The target was a thiamine-binding protein from Oligoflexus, possibly a single domain of it. The site ran from a helix bearing K28 and I29, through a loop containing G30, L31 and D32, to D45 and a second helix carrying D47, T48 and P51. All structures and binding effects described here were computed, and none were measured.

Target sequence: MIVQFSVNPMDSEHISEDINRITAYLDKIGLDYEVGPIGTSIQGDWDTIMPVIQRCHQMIVRDHARVLTTITIDDHKYKEHSLETAMSSVAEPVSISL

Starting nanobody: QVQLQESGGGLVQAGGSLRLSCAVSGITASGLPMYWYRQAPGKQRELVAIIFADGSTRYADSAKGRFTISRDNTKNTVYLQMDNLKPEDTAVYYCNARRRRGSYWGQGTQVTVSS

The two are predicted to dock like this:
Amino acid sequence: MIVQFSVNPMDSEHISEDINRITAYLDKIGLDYEVGPIGTSIQGDWDTIMPVIQRCHQMIVRDHARVLTTITIDDHKYKEHSLETAMSSVAEPVSISL
Amino acid sequence: QVQLQESGGGLVQAGGSLRLSCAVSGITASGLPMYWYRQAPGKQRELVAIIFADGSTRYADSAKGRFTISRDNTKNTVYLQMDNLKPEDTAVYYCNARRRRGSYWGQGTQVTVSS
């Protein structure tokens, strides 16, 4: 399963600090990820990825009045996507109410 | 180059305990998430436990309170302590690591729990 997500504070222009907090967390837990133009991509299963994205959102919303998180899930049963190939198979992000 | 080798499986009576080991070579197990999966005959492979690089853990509902994942960084080895075993825990248990290029799997170790 490949998941692309973005965590976007809606009350600030200092998004580079927030991106760095997310990547520092991903580095700390040892997950491989790819930062792209429309979000960050991770490979794993549901029980691994979804709590990680929740933690990323919670870290950012703590310091902001409003945060928009988008999650795009590419779940290809019986086939593993590499992070390198996921960027070439673009599905448009779908807004998900959290 | 990367090799995962499970051991410690066997036959155990219900209510008993086993400790599974996953010897890791070719990568440093402390630097990435390490996983235990299991597969019973005729069933899909299911996640049992995760240990993250920072030492935090997650468990499947069926494993919570009975199973403990741990890591010995000096031996580059991951463990699964299984307590209060039940017949439904009977499966082949697999160690797993994930990297950008794909997943690494061990050959599995059989756990059989008799009533």

Residues were numbered sequentially along each chain, without an antibody numbering scheme. Every substitution was made in the nanobody, on the running best, which was initially the starting design.

R98H left predicted affinity about the same and was not kept. In CDR3, arginine had formed a salt bridge with target D45, whereas histidine only grazed target D32 and Q43. New backbone hydrogen bonds to target K28 and E84 may have compensated.

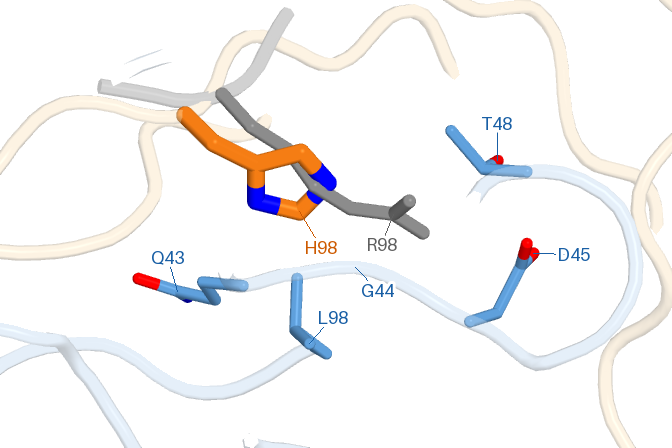
R98H near target Q43, G44 and D45, with the old side chain gray, the new one orange and target residues blue. Here and below, any dashes link polar atoms that lie close in one sampled model; the description keeps to bonds found in a majority of the models.

I50V was expected to enhance affinity and became the running best. Isoleucine in CDR2 had packed against target T48, which valine, one carbon smaller, hardly reached. The pose shifted: binder Y35 left T48, while binder Y37 and L47 packed against target D45. The smaller side chain may have let the nanobody settle better.

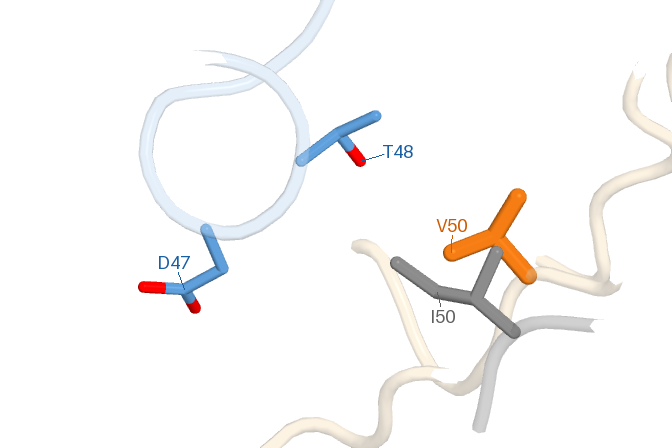
I50V beside target D47 and T48.

F52N made the nanobody far less likely to bind, by the model. The CDR2 phenylalanine had rested on target I29 and T48, and with asparagine no reliable pose emerged. A small polar amide was probably a poor replacement for a ring covering nonpolar surface.

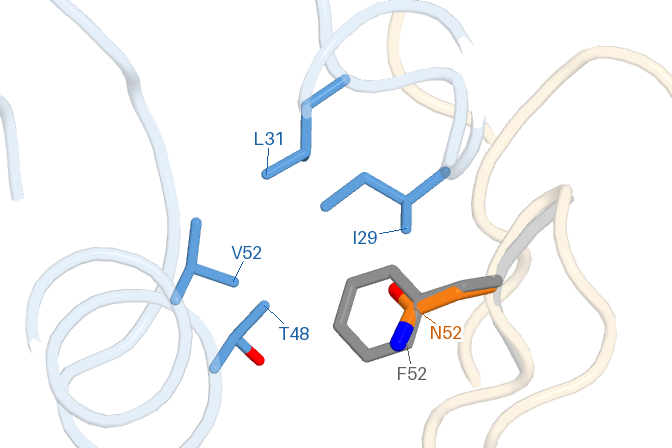
F52N, overlaid on the earlier pose, with target I29, L31, T48 and V52.

D54L was expected to reduce affinity sharply. The CDR2 aspartate had lain against target K28 and I29, and the leucine variant could not be placed with confidence. Aspartate may have complemented the lysine's charge or supported the turn of its own loop.

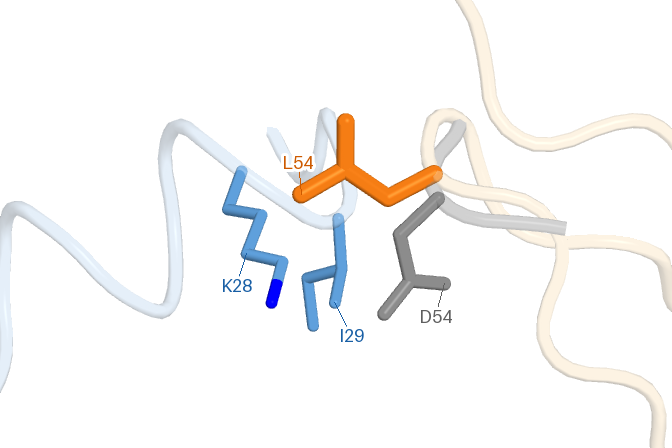
D54L, overlaid on the earlier pose, with target K28 and I29.

With R99F, binding became much less likely, by the model. This CDR3 arginine only brushed target D32 in the running best, yet phenylalanine left the pose uncertain. So slight a contact did not explain the loss.

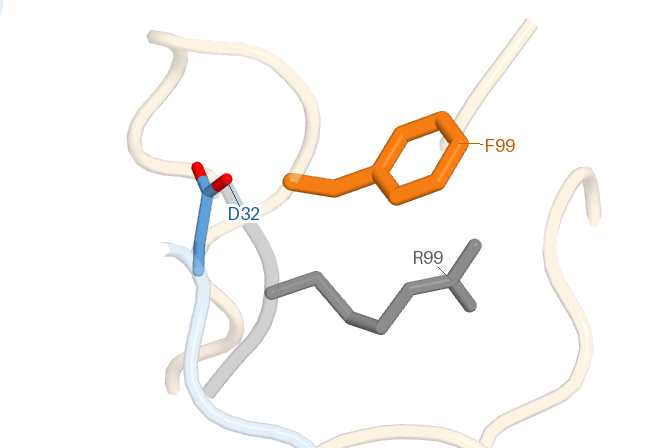
R99F near target D32.

V50I+R98K made no clear difference to expected affinity, and neither substitution was retained. Isoleucine again packed on target T48, while lysine lay against target G44 in place of arginine's contact with Q43. Binder R99 gained a salt bridge to target D32, but binder L47 left target D45. Opposing effects may have cancelled.

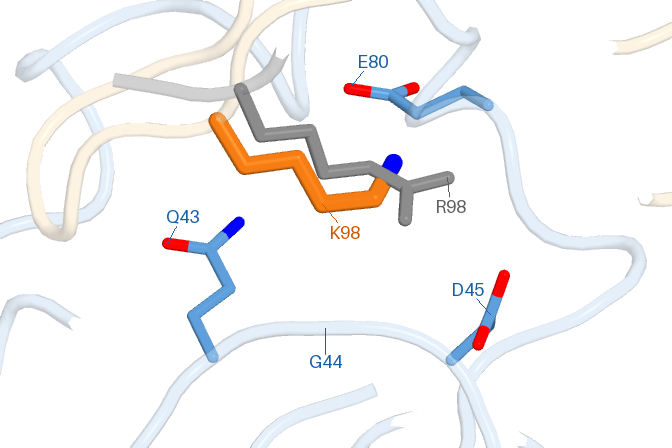
R98K near target Q43, G44, D45 and E80.

R100H was about as likely to bind as the running best, by the model, and was set aside. Histidine lost arginine's salt bridge to target E34, but this CDR3 position kept its backbone hydrogen bond to target D32 as the pose shifted. The salt bridge appeared dispensable.

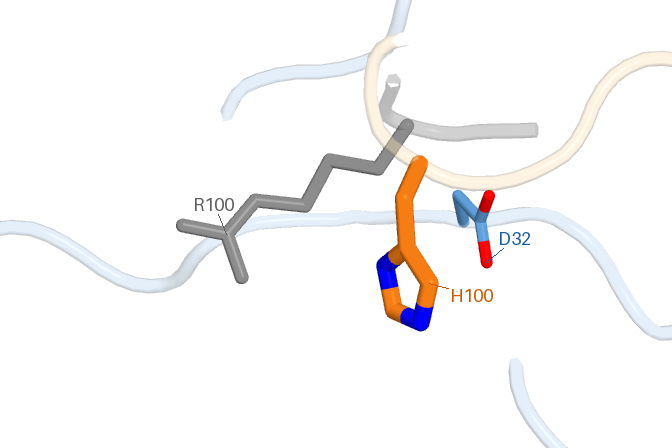
R100H beside target D32, with the old binder overlaid on the new pose.

R99Q also left predicted affinity essentially unchanged and was dropped. Glutamine, like arginine, made only glancing contact with target D32. Together with R99F, this suggested that the position suited a flexible polar side chain without needing a positive charge.

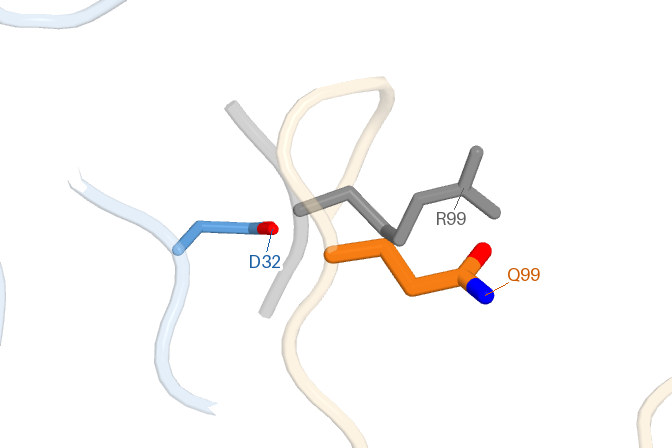
R99Q near target D32.

R100Y+S103R was expected to reduce affinity. Tyrosine kept the backbone hydrogen bond to target D32 but lost the salt bridge to E34. Further along CDR3, serine's hydrogen bond to target E80 gave way to a faint arginine contact with target D45. Since R100H had tolerated losing that salt bridge, the tyrosine's bulk or the change at 103 seemed likelier causes, though neither was isolated.

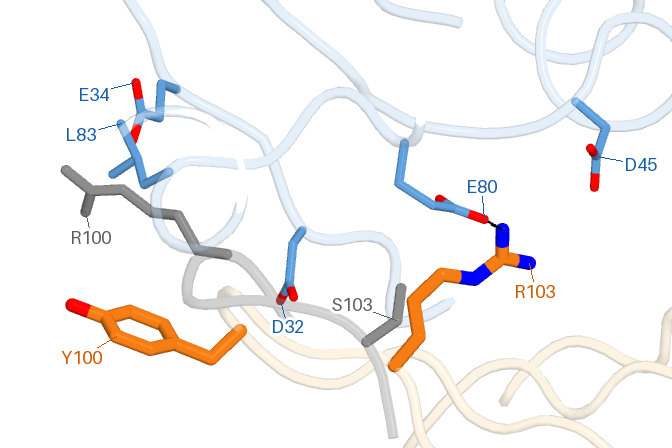
R100Y+S103R with target D32, E34, D45, E80 and L83.

F52Y made binding less likely, by the model. The ring still packed on target I29 but exchanged T48 for target V52, and binder L47 moved from target D45 to T48. Both replacements at this position had added polarity, suggesting a preference for a purely nonpolar ring.

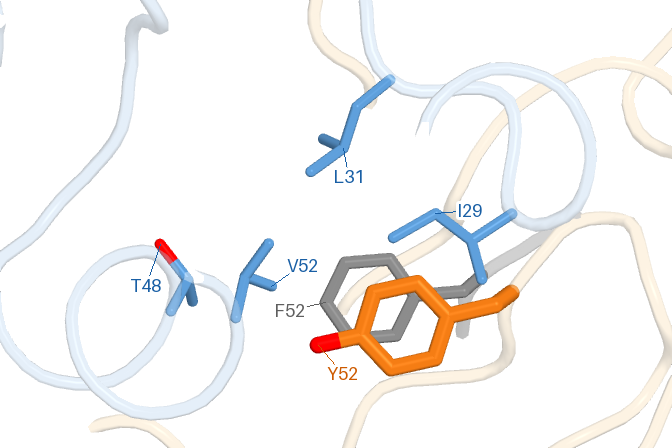
F52Y among target I29, L31, T48 and V52.

R58I was expected to enhance affinity and was carried forward. Both the old and new CDR2 side chains packed on target P51, but isoleucine did so without bringing a charge to the proline's nonpolar ring, a plausible advantage. In the shifted pose, binder Y35 regained target T48 and binder L47 left target D45.

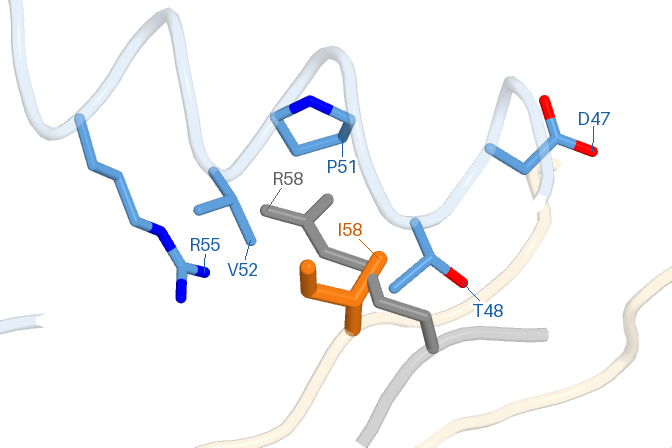
R58I with target D47, T48, P51, V52 and R55.

For P33S+T57D, the model made binding far less likely. Proline in CDR1 had packed on target G30 and L31, whereas serine hydrogen-bonded to the backbone of target I29 and G30. In CDR2, threonine had grazed target R55, and aspartate found no stable partner. The pose moved, and the new hydrogen bonds apparently did not offset the damage, which could have come from either substitution.

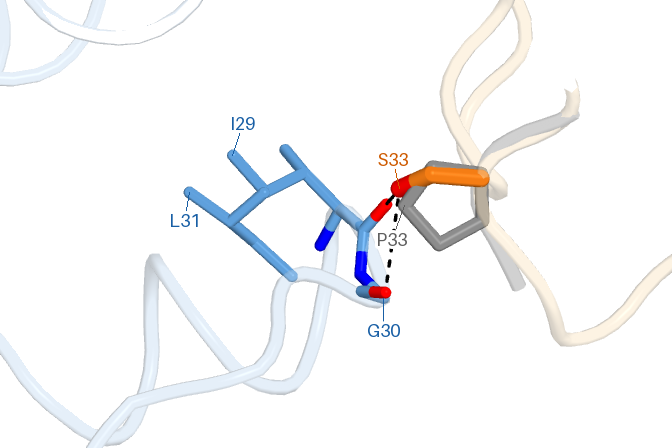
P33S beside target I29, G30 and L31, with the old binder overlaid on the new pose.

A53L+I58L was more likely to bind, by the model, and became the running best. In CDR2, L53 kept alanine's backbone hydrogen bond and packing with target I29 and also reached G30. Binder L58 covered target T48 as well as P51. The pose shifted, bringing binder F52 onto target L31 and binder Q44 onto target Y78. Broader nonpolar packing probably helped, though the two leucines' contributions could not be separated.

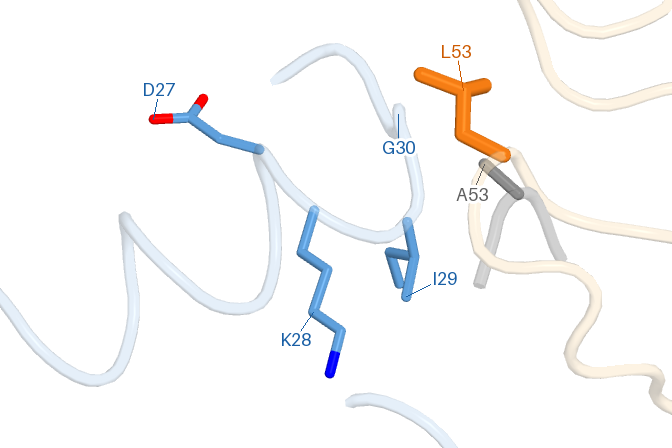
A53L beside target D27, K28, I29 and G30.

V50I, on this background, was expected to reduce affinity. Isoleucine pressed more closely than valine on target T48, but the pose moved, and binder F52, L47 and Q44 lost their packing on target T48, D45 and Y78, respectively. One closer contact seemed to come at its neighbors' expense.

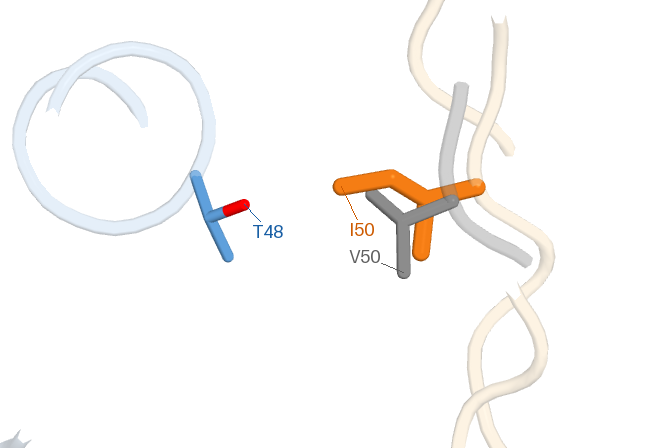
V50I beside target T48.

G102L raised the modelled likelihood of binding and was kept. The CDR3 glycine had no steady target contact, and leucine only skimmed target E92, while the shifted pose lost packing on target Y78 and L31. These contacts did not explain the gain, though replacing glycine may have restricted the loop's flexibility.

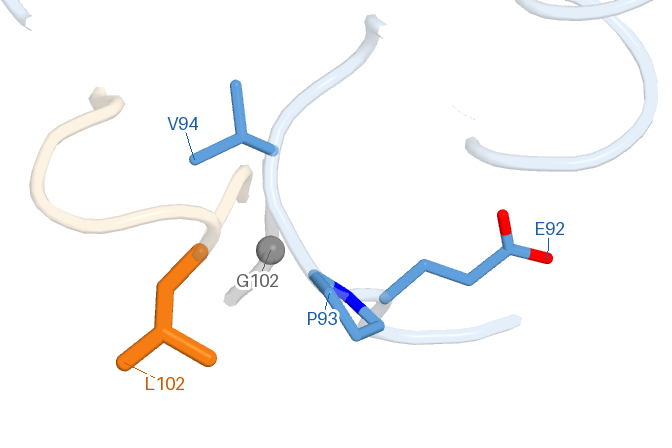
G102L near target E92, P93 and V94, with the old binder overlaid on the new pose.

R101G was expected to reduce affinity greatly. Arginine had only lightly touched target D32, whereas glycine made a backbone hydrogen bond to it in an altered pose. Losing a positive charge near this acidic surface, or loosening CDR3, may have outweighed that bond.

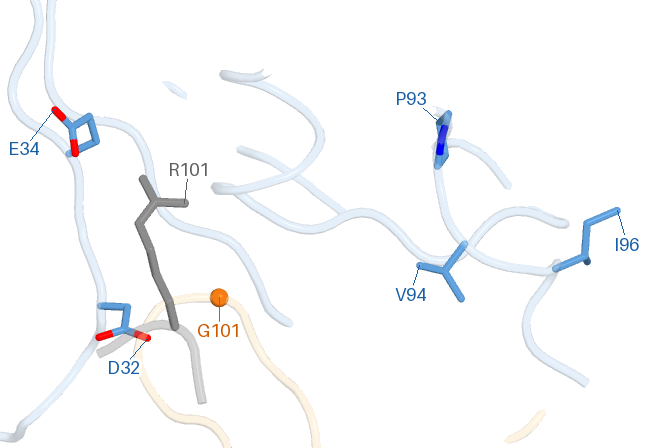
R101G with target D32, E34, P93, V94 and I96.

V50I, now in the presence of binder L102, was much less likely to bind, by the model. Isoleucine again packed on target T48, but binder F52 and L58 both lost that residue as the pose shifted, and binder L47 left target D45. The extra carbon appeared to interfere with the surrounding packing.

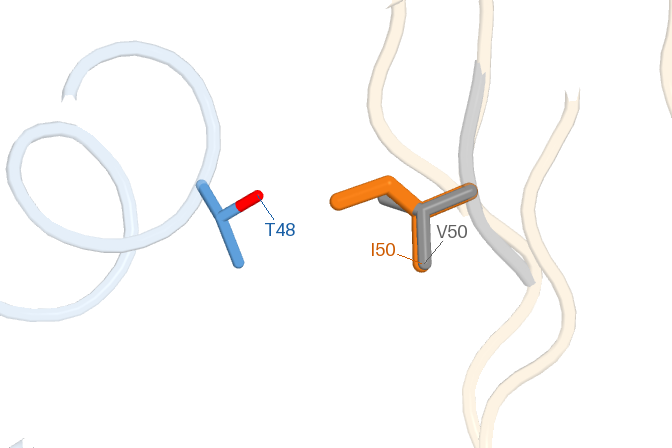
V50I beside target T48, with the old binder overlaid on the new pose.

R101F lowered expected affinity. Phenylalanine packed on target D32 and M87 in a shifted pose, making more contact than arginine had. Since glycine had also fared poorly, the arginine's charge may have mattered more than direct packing.

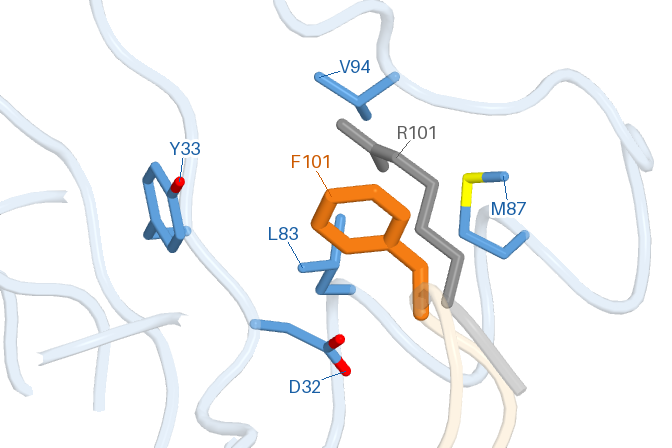
R101F with target D32, Y33, L83, M87 and V94, with the old binder overlaid on the new pose.

The best design overall carried I50V+A53L+R58L+G102L. By the model, it was far more likely to bind than the starting nanobody, and its interface was predicted with confidence.

Final nanobody: QVQLQESGGGLVQAGGSLRLSCAVSGITASGLPMYWYRQAPGKQRELVAVIFLDGSTLYADSAKGRFTISRDNTKNTVYLQMDNLKPEDTAVYYCNARRRRLSYWGQGTQVTVSS

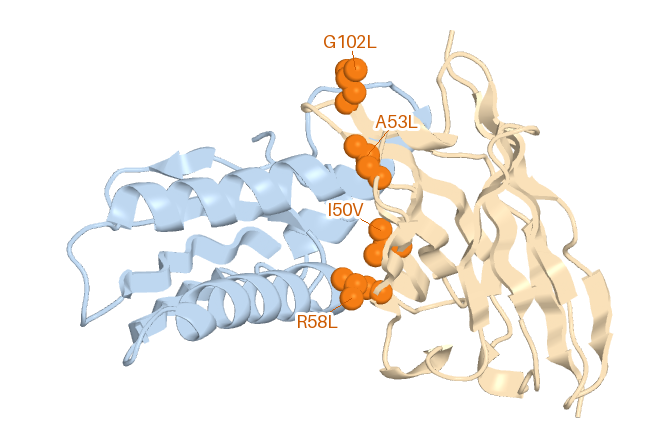
The final complex, with the target pale blue, the binder pale orange and side chains that differ from the start as orange spheres.

The predictions favored a nonpolar CDR2 surface for this target: phenylalanine at binder 52 over target I29 and T48, and an aliphatic residue at 58 over target P51. Leucine at binder 53 covered target I29 and G30 while its backbone hydrogen-bonded to I29. Valine at binder 50 seemed to leave room for this packing. Alongside it, binder P33 rested on target G30 and binder D54 on target K28.

Polar contacts completed the modelled interface. Binder Y37 and R98 engaged target D45, with binder L47 packed beside them, and the backbone of binder 100 bonded to target D32. In CDR3, the predictions favored a flexible polar residue at 99, arginine at 101 and leucine at 102, while the arginines at 98 and 100 were replaceable. They disfavored added polarity at binder 52, isoleucine at 50, leucine at 54, phenylalanine at 99 or 101, and glycine at 101.